Mutations in a minibinder against a Lachnospiraceae FUR family transcriptional regulator

Sequence of the target regulator: MSSEQVIDRLKDNGCRITKQRRLIVDVIMGNDHSSCKDIYYQVMAKDKTVGMATVYRMIRVLEDIGVVNRIDMIEINNE

Sequence of the 80-residue starting binder: GNPFGPNSFEIVLRVLSKDFEKRLAQSVAIWEQAAKDVGVKAASAPVKGDPRAMRVSYATDDDAVMNKVFKRAFELEDAQ

This is the structural model for those sequences.
């Protein structure tokens, strides 16, 4: 699913699209990630003003509308 | 399940490794300690039907406060 398709789906579900929310979607759909922590660091590398709470809330919305599978706050596989 | 009502924030911690019980308990302890360090009440609870997961709730709905909790939790995790 492309970022544009995700944005359209968010709009259809009543979400207001901001620059920060678009950035978060772009990061999630365009990169490998294993956790909400990973996503946050990737977003912060592009816009340092984005807070973790904003990222976390967007990830949960994307899970709720079925765009992404569940993404846990942390991933512990080999640690 | 939310012990703090509508003015709260909630996360789920999950460990995917096969030795998950100890590592999950350690993760919960870190996230509760992060709240303590920031001055926010926290409570943890099992996730129904998912033994690999624990829910942590925080007695705040303020994103600025939660960002401090997140920052501290990540610092504690990264120090391990």
């Amino acid at each position: 699913m492309s970022s544009e398709q995700v944005i359209d789906r968010l709009k259809d579900n009543g979400c207001r699209i901001t620059k920060q929310r678009r950035l978060i979607v772009d990061v999630i759909m365009g990169n490998d990630h294993s956790s909400c922590k990973d996503i946050y660091y990737q977003v912060m590398a592009k816009d340092k003003t984005v807070g973790m709470a904003t990222v976390y809330r967007m990830i949960r919305v994307l899970e709720d509308i079925g765009v992404v599978n569940r993404i846990d706050m942390i991933e512990i596989n080999n640690e | 399940g939310n012990p703090f009502g509508p003015n709260s924030f909630e996360i789920v911690l999950r460990v995917l490794s096969k030795d998950f019980e100890k590592r999950l308990a350690q993760s919960v302890a870190i996230w509760e300690q992060a709240a303590k360090d920031v001055g926010v009440k926290a409570a943890s609870a099992p996730v129904k039907g998912d033994p690999r997961a624990m829910r942590v709730s925080y007695a705040t709905d303020d994103d600025a406060v939660m960002n401090k909790v997140f920052k501290r939790a990540f610092e504690l995790e990264d120090a391990q």

The target site combined helical residues, including Lys37, Tyr40, Met52, Ala53 and Tyr56, with a loop carrying Met73, Ile74 and Ile76. The binder covered it mainly with its first strand and second helix. All structures, and all gains, losses and neutral effects, were computational estimates rather than measurements. The starting binder served as the first working design, and residues below are the binder's unless assigned to the target.

1. Lysine in place of Leu13 and valine in place of Arg23 altered residues resting on the target loop, the former on Met73 and Ile74, the latter on Ile76. The variant was predicted to bind less tightly than the working design. Neither replacement held a contact, and three other residues left target Met73, suggesting that this nonpolar patch needed cover.

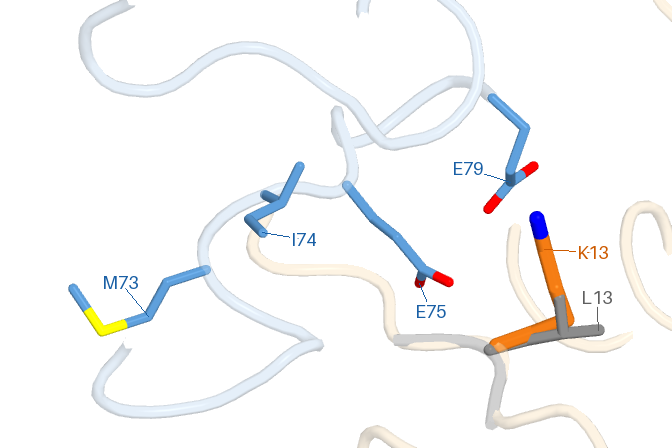
Lysine (orange) in place of Leu13 (gray), with target Met73 and Ile74 (blue). Each close-up shows one of several predicted models, with close polar atoms joined by dashes; the text follows the consensus of the predictions, so the two can differ.

2. Phenylalanine went in place of both Val12 and Leu16, glycine in place of Trp31 and tyrosine in place of Asp78. On the target, Val12 had grazed Tyr56 and Met73, Leu16 had engaged residues 75–77, Trp31 had touched Met73, and Asp78 had paired with Lys37. The modelled complex was far weaker. Phe12 made backbone hydrogen bonds, but positions 31 and 78 disengaged, and those losses plausibly dominated.

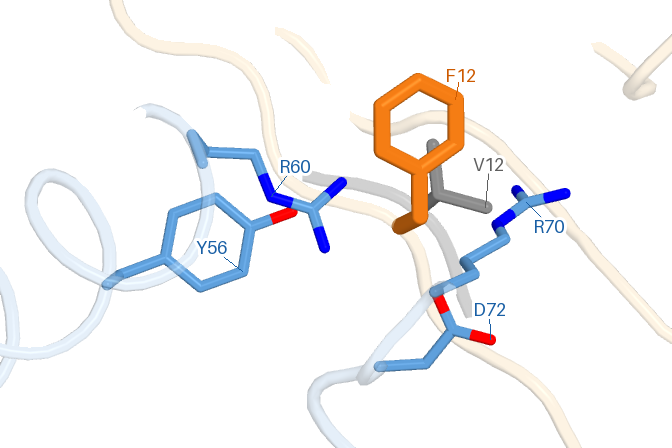
Phenylalanine in place of Val12, with target Tyr56 and Arg70.

3. Tryptophan in place of Asp63 and phenylalanine in place of Asp78 changed the second helix's salt-bridge partners for target Arg57 and Lys37. Together they greatly hurt predicted binding. No reliable pose emerged to explain why, although trial 2 had also put a ring at position 78.

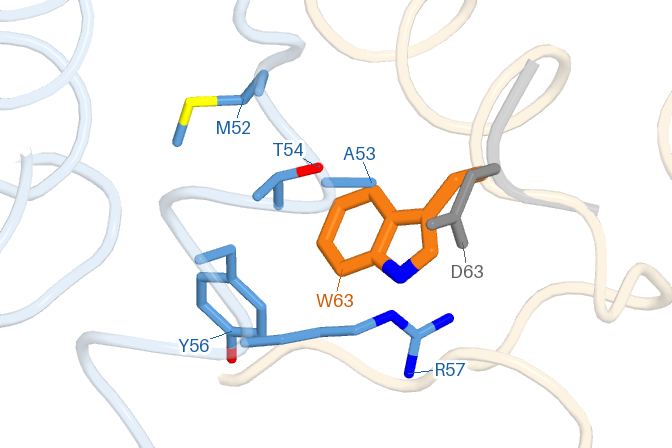
Tryptophan in place of Asp63, overlaid on the earlier pose beside target Ala53 and Arg57.

4. This trial put proline in place of Lys18, lysine in place of Arg23, alanine in place of Ser27 and phenylalanine in place of Trp31. Lys18 had no lasting contact; the others, in the first helix, had respectively met target Ile76, Ile74 (faintly) and Met73. The variant was predicted to bind more tightly and became the working design. Phe31 kept target Met73 and, with Phe74 and Glu77, gained target Ile74. Closer packing around that loop probably helped, but no single mutation could be credited.

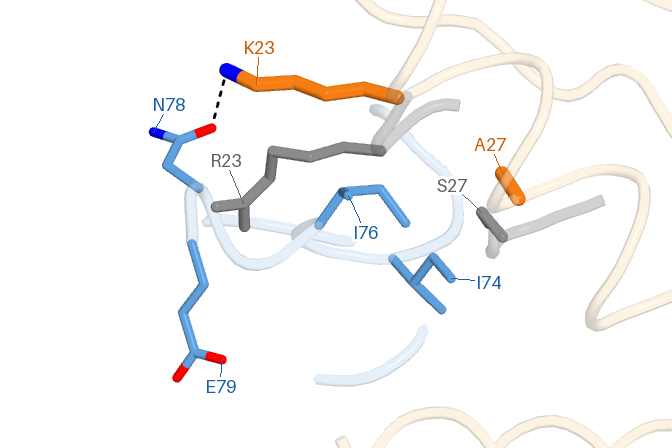
Lysine in place of Arg23 and alanine in place of Ser27, with target Ile74 and Ile76.

5. Glutamate went in place of Asn67, which hydrogen-bonded to the target backbone at Met52 and Ala53, and isoleucine in place of Phe74, which lay against target Lys37, Tyr40, Met52, Met73 and Ile74. The computed complex was much weaker. Glu67 retained the backbone bonds, whereas Ile74 of the binder hardly reached the target, pointing to the missing ring.

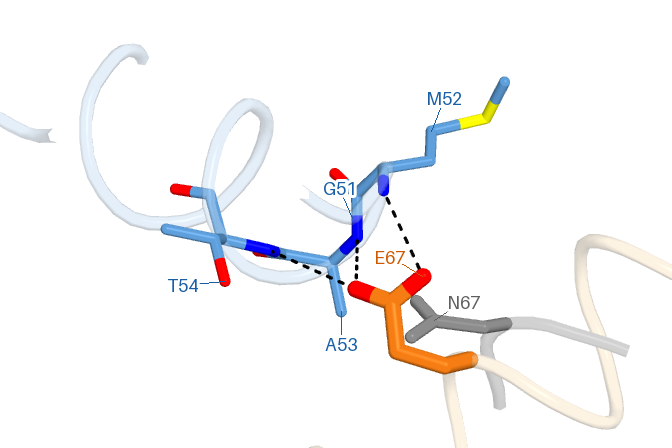
Glutamate in place of Asn67, with target Gly51, Met52 and Ala53.

6. Glutamine in place of Glu10, which brushed target Tyr56, accompanied valine in place of Phe70, which covered target Met52, Ala53 and Met73. The pair severely hurt predicted binding. Despite new backbone hydrogen bonds along the strand, Val70 lost target Ala53 and was probably too small.

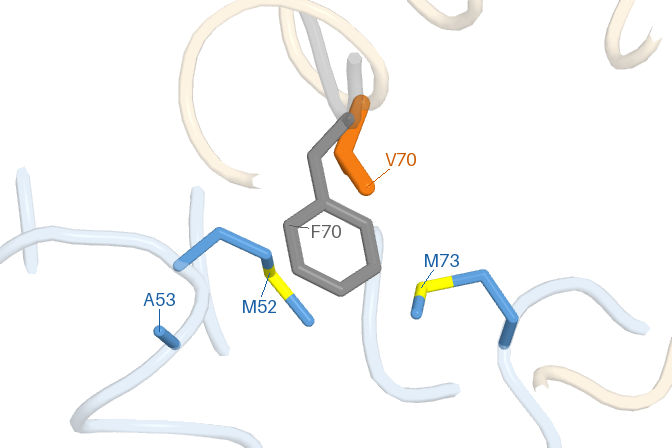
Valine in place of Phe70, with target Met52, Ala53 and Met73.

7. The mutations were tyrosine in place of Glu10, leucine in place of Ile11, methionine in place of Ala27 and isoleucine in place of Phe31. Ile11 had contacted target Tyr56 and Met73, and Phe31 target Met73 and Ile74; the others were marginal. The variant was expected to bind far less tightly. It could not be placed confidently, leaving the cause unresolved.

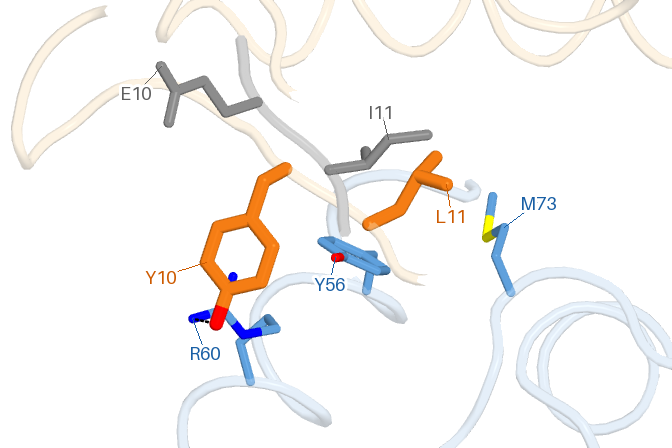
Leucine in place of Ile11 and tyrosine in place of Glu10, with target Tyr56, Arg60 and Met73.

8. Glutamine went in place of both Asn67, the partner of the target backbone, and Glu77, which bridged to target Lys37 and touched target Ile74. The modelled complex was weaker. Gln67 bonded to target Tyr40 but released target Ala53, while Gln77 offered target Lys37 only a hydrogen bond. Either the longer amide or the lost charge could have mattered.

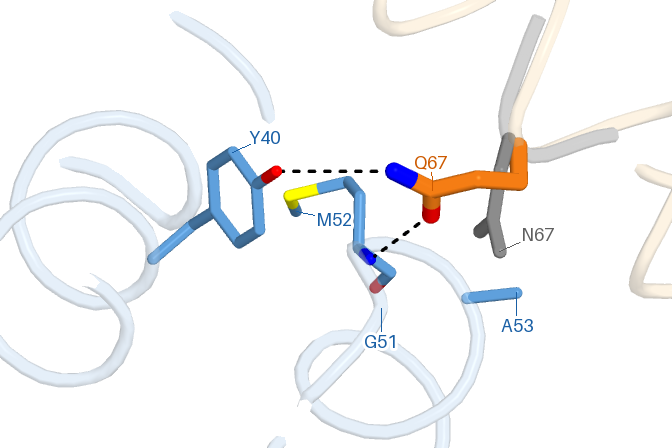
Glutamine in place of Asn67, with target Tyr40, Met52 and Ala53.

9. Aspartate in place of Phe74 and glutamine in place of Glu77 changed two neighbours of target Lys37 and Ile74. They hurt computed binding greatly. Asp74 paired with target Lys37 and hydrogen-bonded to target Tyr41, apparently a poor exchange for broad nonpolar packing.

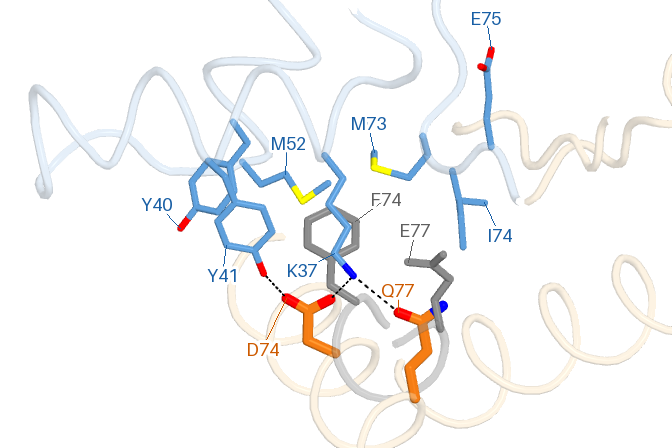
Aspartate in place of Phe74 and glutamine in place of Glu77, with target Lys37 and Tyr41.

10. Valine went in place of Leu13, which rested on target Met73, and glycine in place of Ala27, which skimmed target Ile76. The variant was predicted to bind less tightly. Val13 shifted to target Ile74, which Phe74 left. Thinner cover of target Met73, or a helix loosened by glycine, may have contributed.

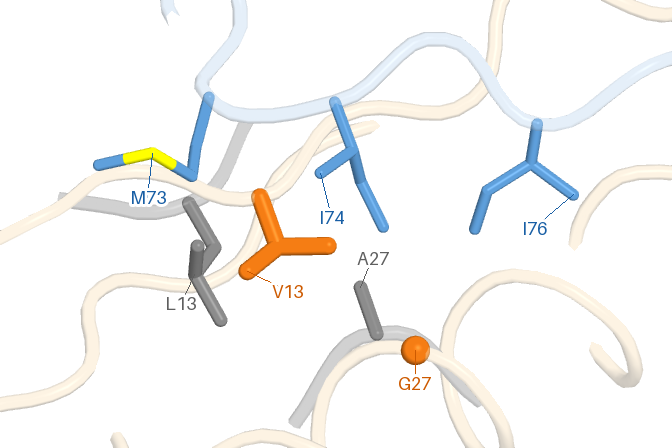
Valine in place of Leu13 and glycine in place of Ala27, with target Met73, Ile74 and Ile76.

11. Aspartate in place of Leu16 and lysine in place of Gln26 altered residues that only grazed target Asp72 and Ile76, respectively. The modelled complex was tighter, and both mutations joined the working design. Neither new residue steadily touched the target, so contacts did not explain the gain.

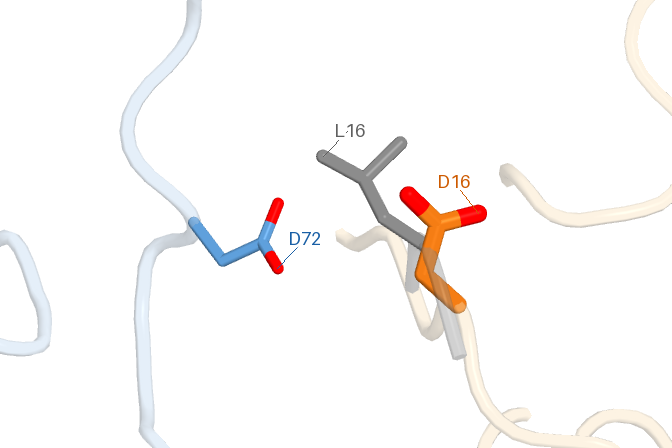
Aspartate in place of Leu16, with target Asp72.

12. Aspartate in place of Glu10, at the edge of target Tyr56, came with glycine in place of Ser17, by then without a stable contact. They neither helped nor hurt predicted binding appreciably and were not kept. Both positions stayed peripheral, and Asp16 approached the like-charged target Asp72 at no evident cost.

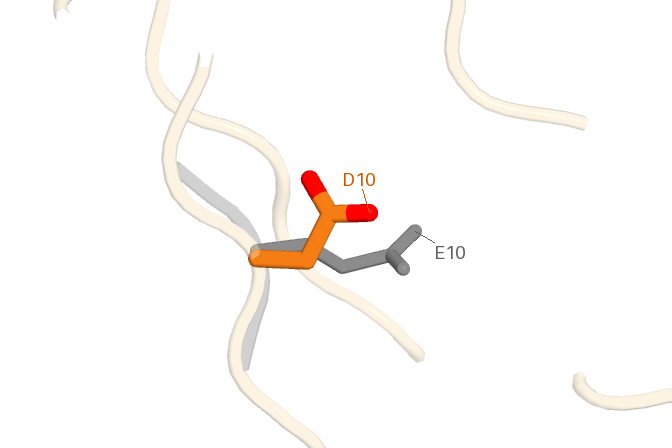
Aspartate in place of Glu10, with no target residue near enough to draw.

13. Aspartate in place of Glu10 recurred with threonine in place of Val65, which lay off the interface. The variant was predicted to bind about as tightly and was not retained. Asp10 still brushed target Tyr56 and Thr65 stayed clear, consistent with minor roles for both.

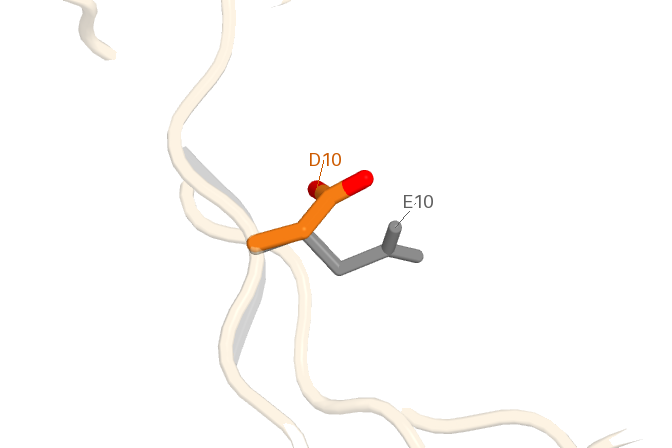
Aspartate in place of Glu10, with no target residue within drawing range.

14. Valine went in place of Ile11, on target Tyr56 and Met73, and glutamate in place of Phe74, on target Lys37, Tyr40, Met52 and Met73. The computed complex was far weaker. Val11 kept both partners, but Glu74 only hydrogen-bonded to target Tyr41, and Asp78 lost its salt bridge, again implicating removal of the ring.

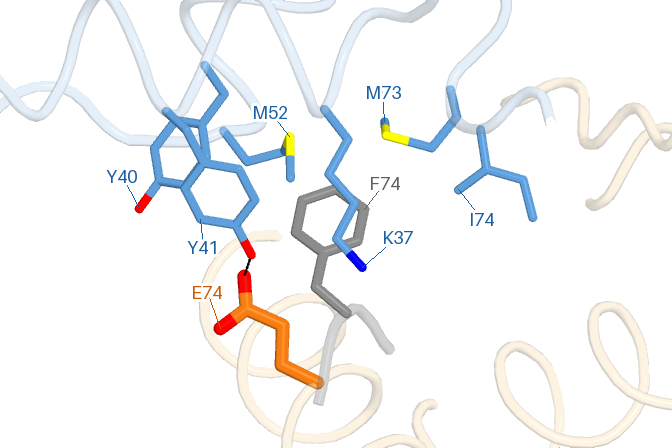
Glutamate in place of Phe74, with target Lys37, Tyr41 and Met52.

15. This trial put lysine in place of Phe9, methionine in place of Leu13, serine in place of Asn67 and leucine in place of Phe74. Phe9 had lain on target Ala53, Tyr56 and Arg57, while the others spanned the target's Met52 and Met73 patch. Predicted binding suffered greatly. Without a dependable pose, losing two rings was only a possible explanation.

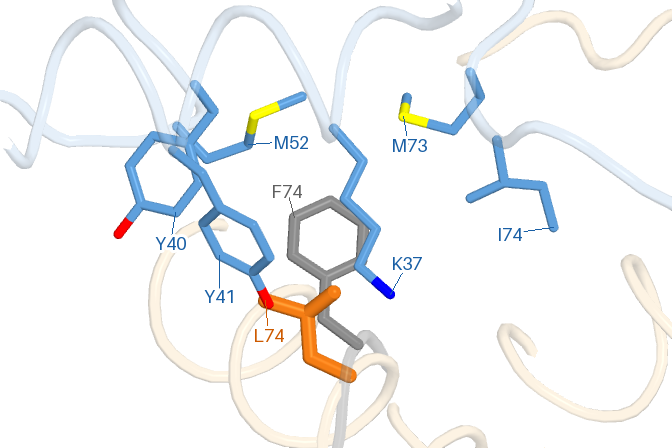
Leucine in place of Phe74, overlaid on the earlier pose beside target Tyr40, Met52 and Met73.

16. Leucine went in place of Ala27, which skimmed target Ile74 and Ile76, and tyrosine in place of Asp63, which touched target Ala53 and bridged to target Arg57. The variant was predicted to bind more tightly and became the working design. Tyr63 lay against target Ala53 and Thr54, Phe70 gained target Tyr56, and Leu27 remained marginal. Added packing seemingly outweighed the salt bridge, although neither mutation was tested alone.

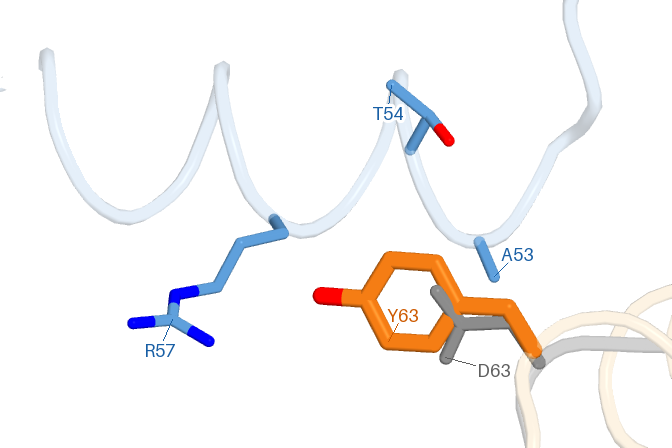
Tyrosine in place of Asp63, with target Ala53, Thr54 and Arg57.

17. Leucine in place of Phe31 and tyrosine in place of Phe74 changed two rings that shared target Met73 and Ile74. The modelled complex was much weaker. Its pose was uncertain, so the effects of the smaller side chain and the added hydroxyl could not be separated.

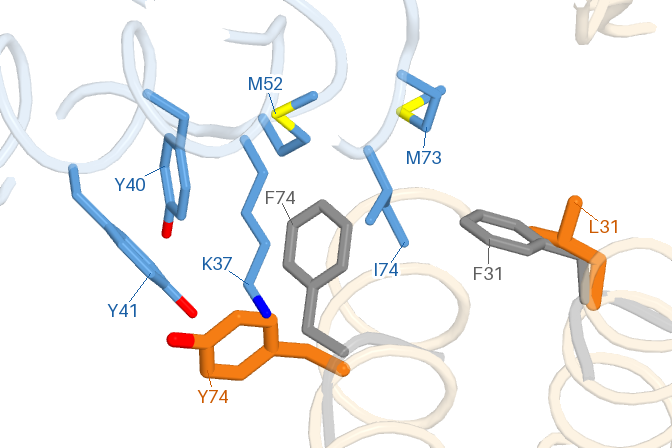
Tyrosine in place of Phe74 and leucine in place of Phe31, overlaid on the earlier pose beside target Met73 and Ile74.

18. Tyrosine in place of Phe74 was combined with valine in place of Ile11, aspartate in place of Glu77 and lysine in place of Ala79. Ile11 had touched target Tyr56 and Met73, Glu77 target Lys37 and Ile74, and Ala79 nothing consistently. The set greatly hurt predicted binding. Asp77 kept its partners, but Tyr74 lost target Tyr40, Val11 target Met73, and Tyr63 target Thr54. With trial 17, this suggested that a hydroxyl fitted poorly at position 74.

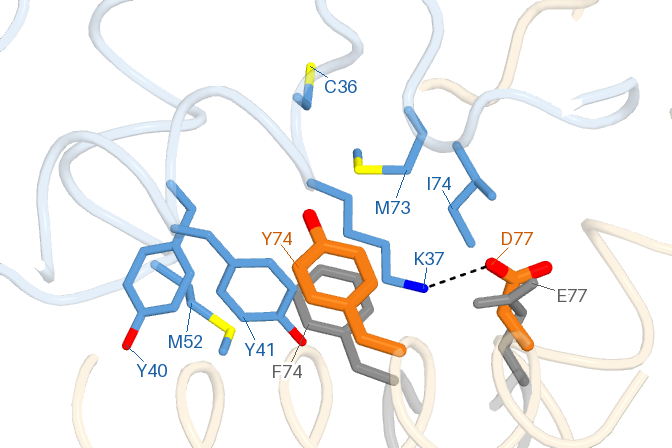
Tyrosine in place of Phe74 and aspartate in place of Glu77, with target Lys37, Tyr40 and Met73.

The best design came from trial 16 and was predicted to bind far more tightly than the start, with a confidently modelled interface. It carried Asp16, Pro18, Lys23, Lys26, Leu27, Phe31 and Tyr63.

Final sequence: GNPFGPNSFEIVLRVDSPDFEKKLAKLVAIFEQAAKDVGVKAASAPVKGDPRAMRVSYATDDYAVMNKVFKRAFELEDAQ

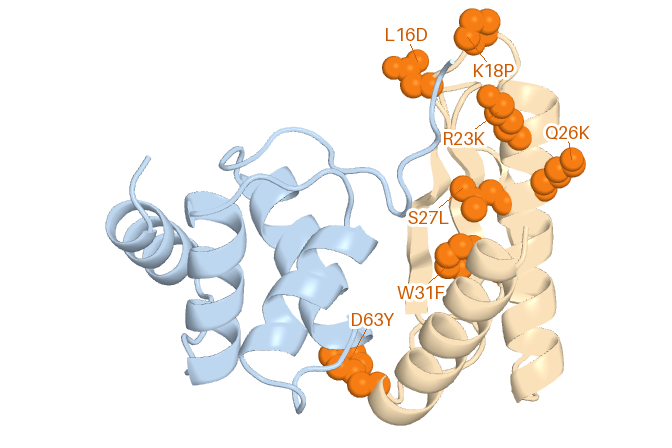
The final complex, with the target pale blue, the binder pale orange and the changed side chains as orange spheres.

The predictions favored nonpolar cover of target Met52, Ala53, Tyr56, Met73 and Ile74, supplied by phenylalanines at binder positions 9, 31, 70 and 74, with Ile11, Leu13 and Tyr63. Around this core, they favored the short amide of Asn67 against the target backbone and acidic residues at 77 and 78 beside target Lys37. Because mutations always came in groups, individual preferences remained inferences. The most consistent was to keep Phe74, since every variant with an aliphatic, acidic or tyrosine replacement fared far worse. The predictions also argued against shrinking Phe31 or Phe70, charging position 13, placing a ring at 78, and trading core packing for hydrogen bonds.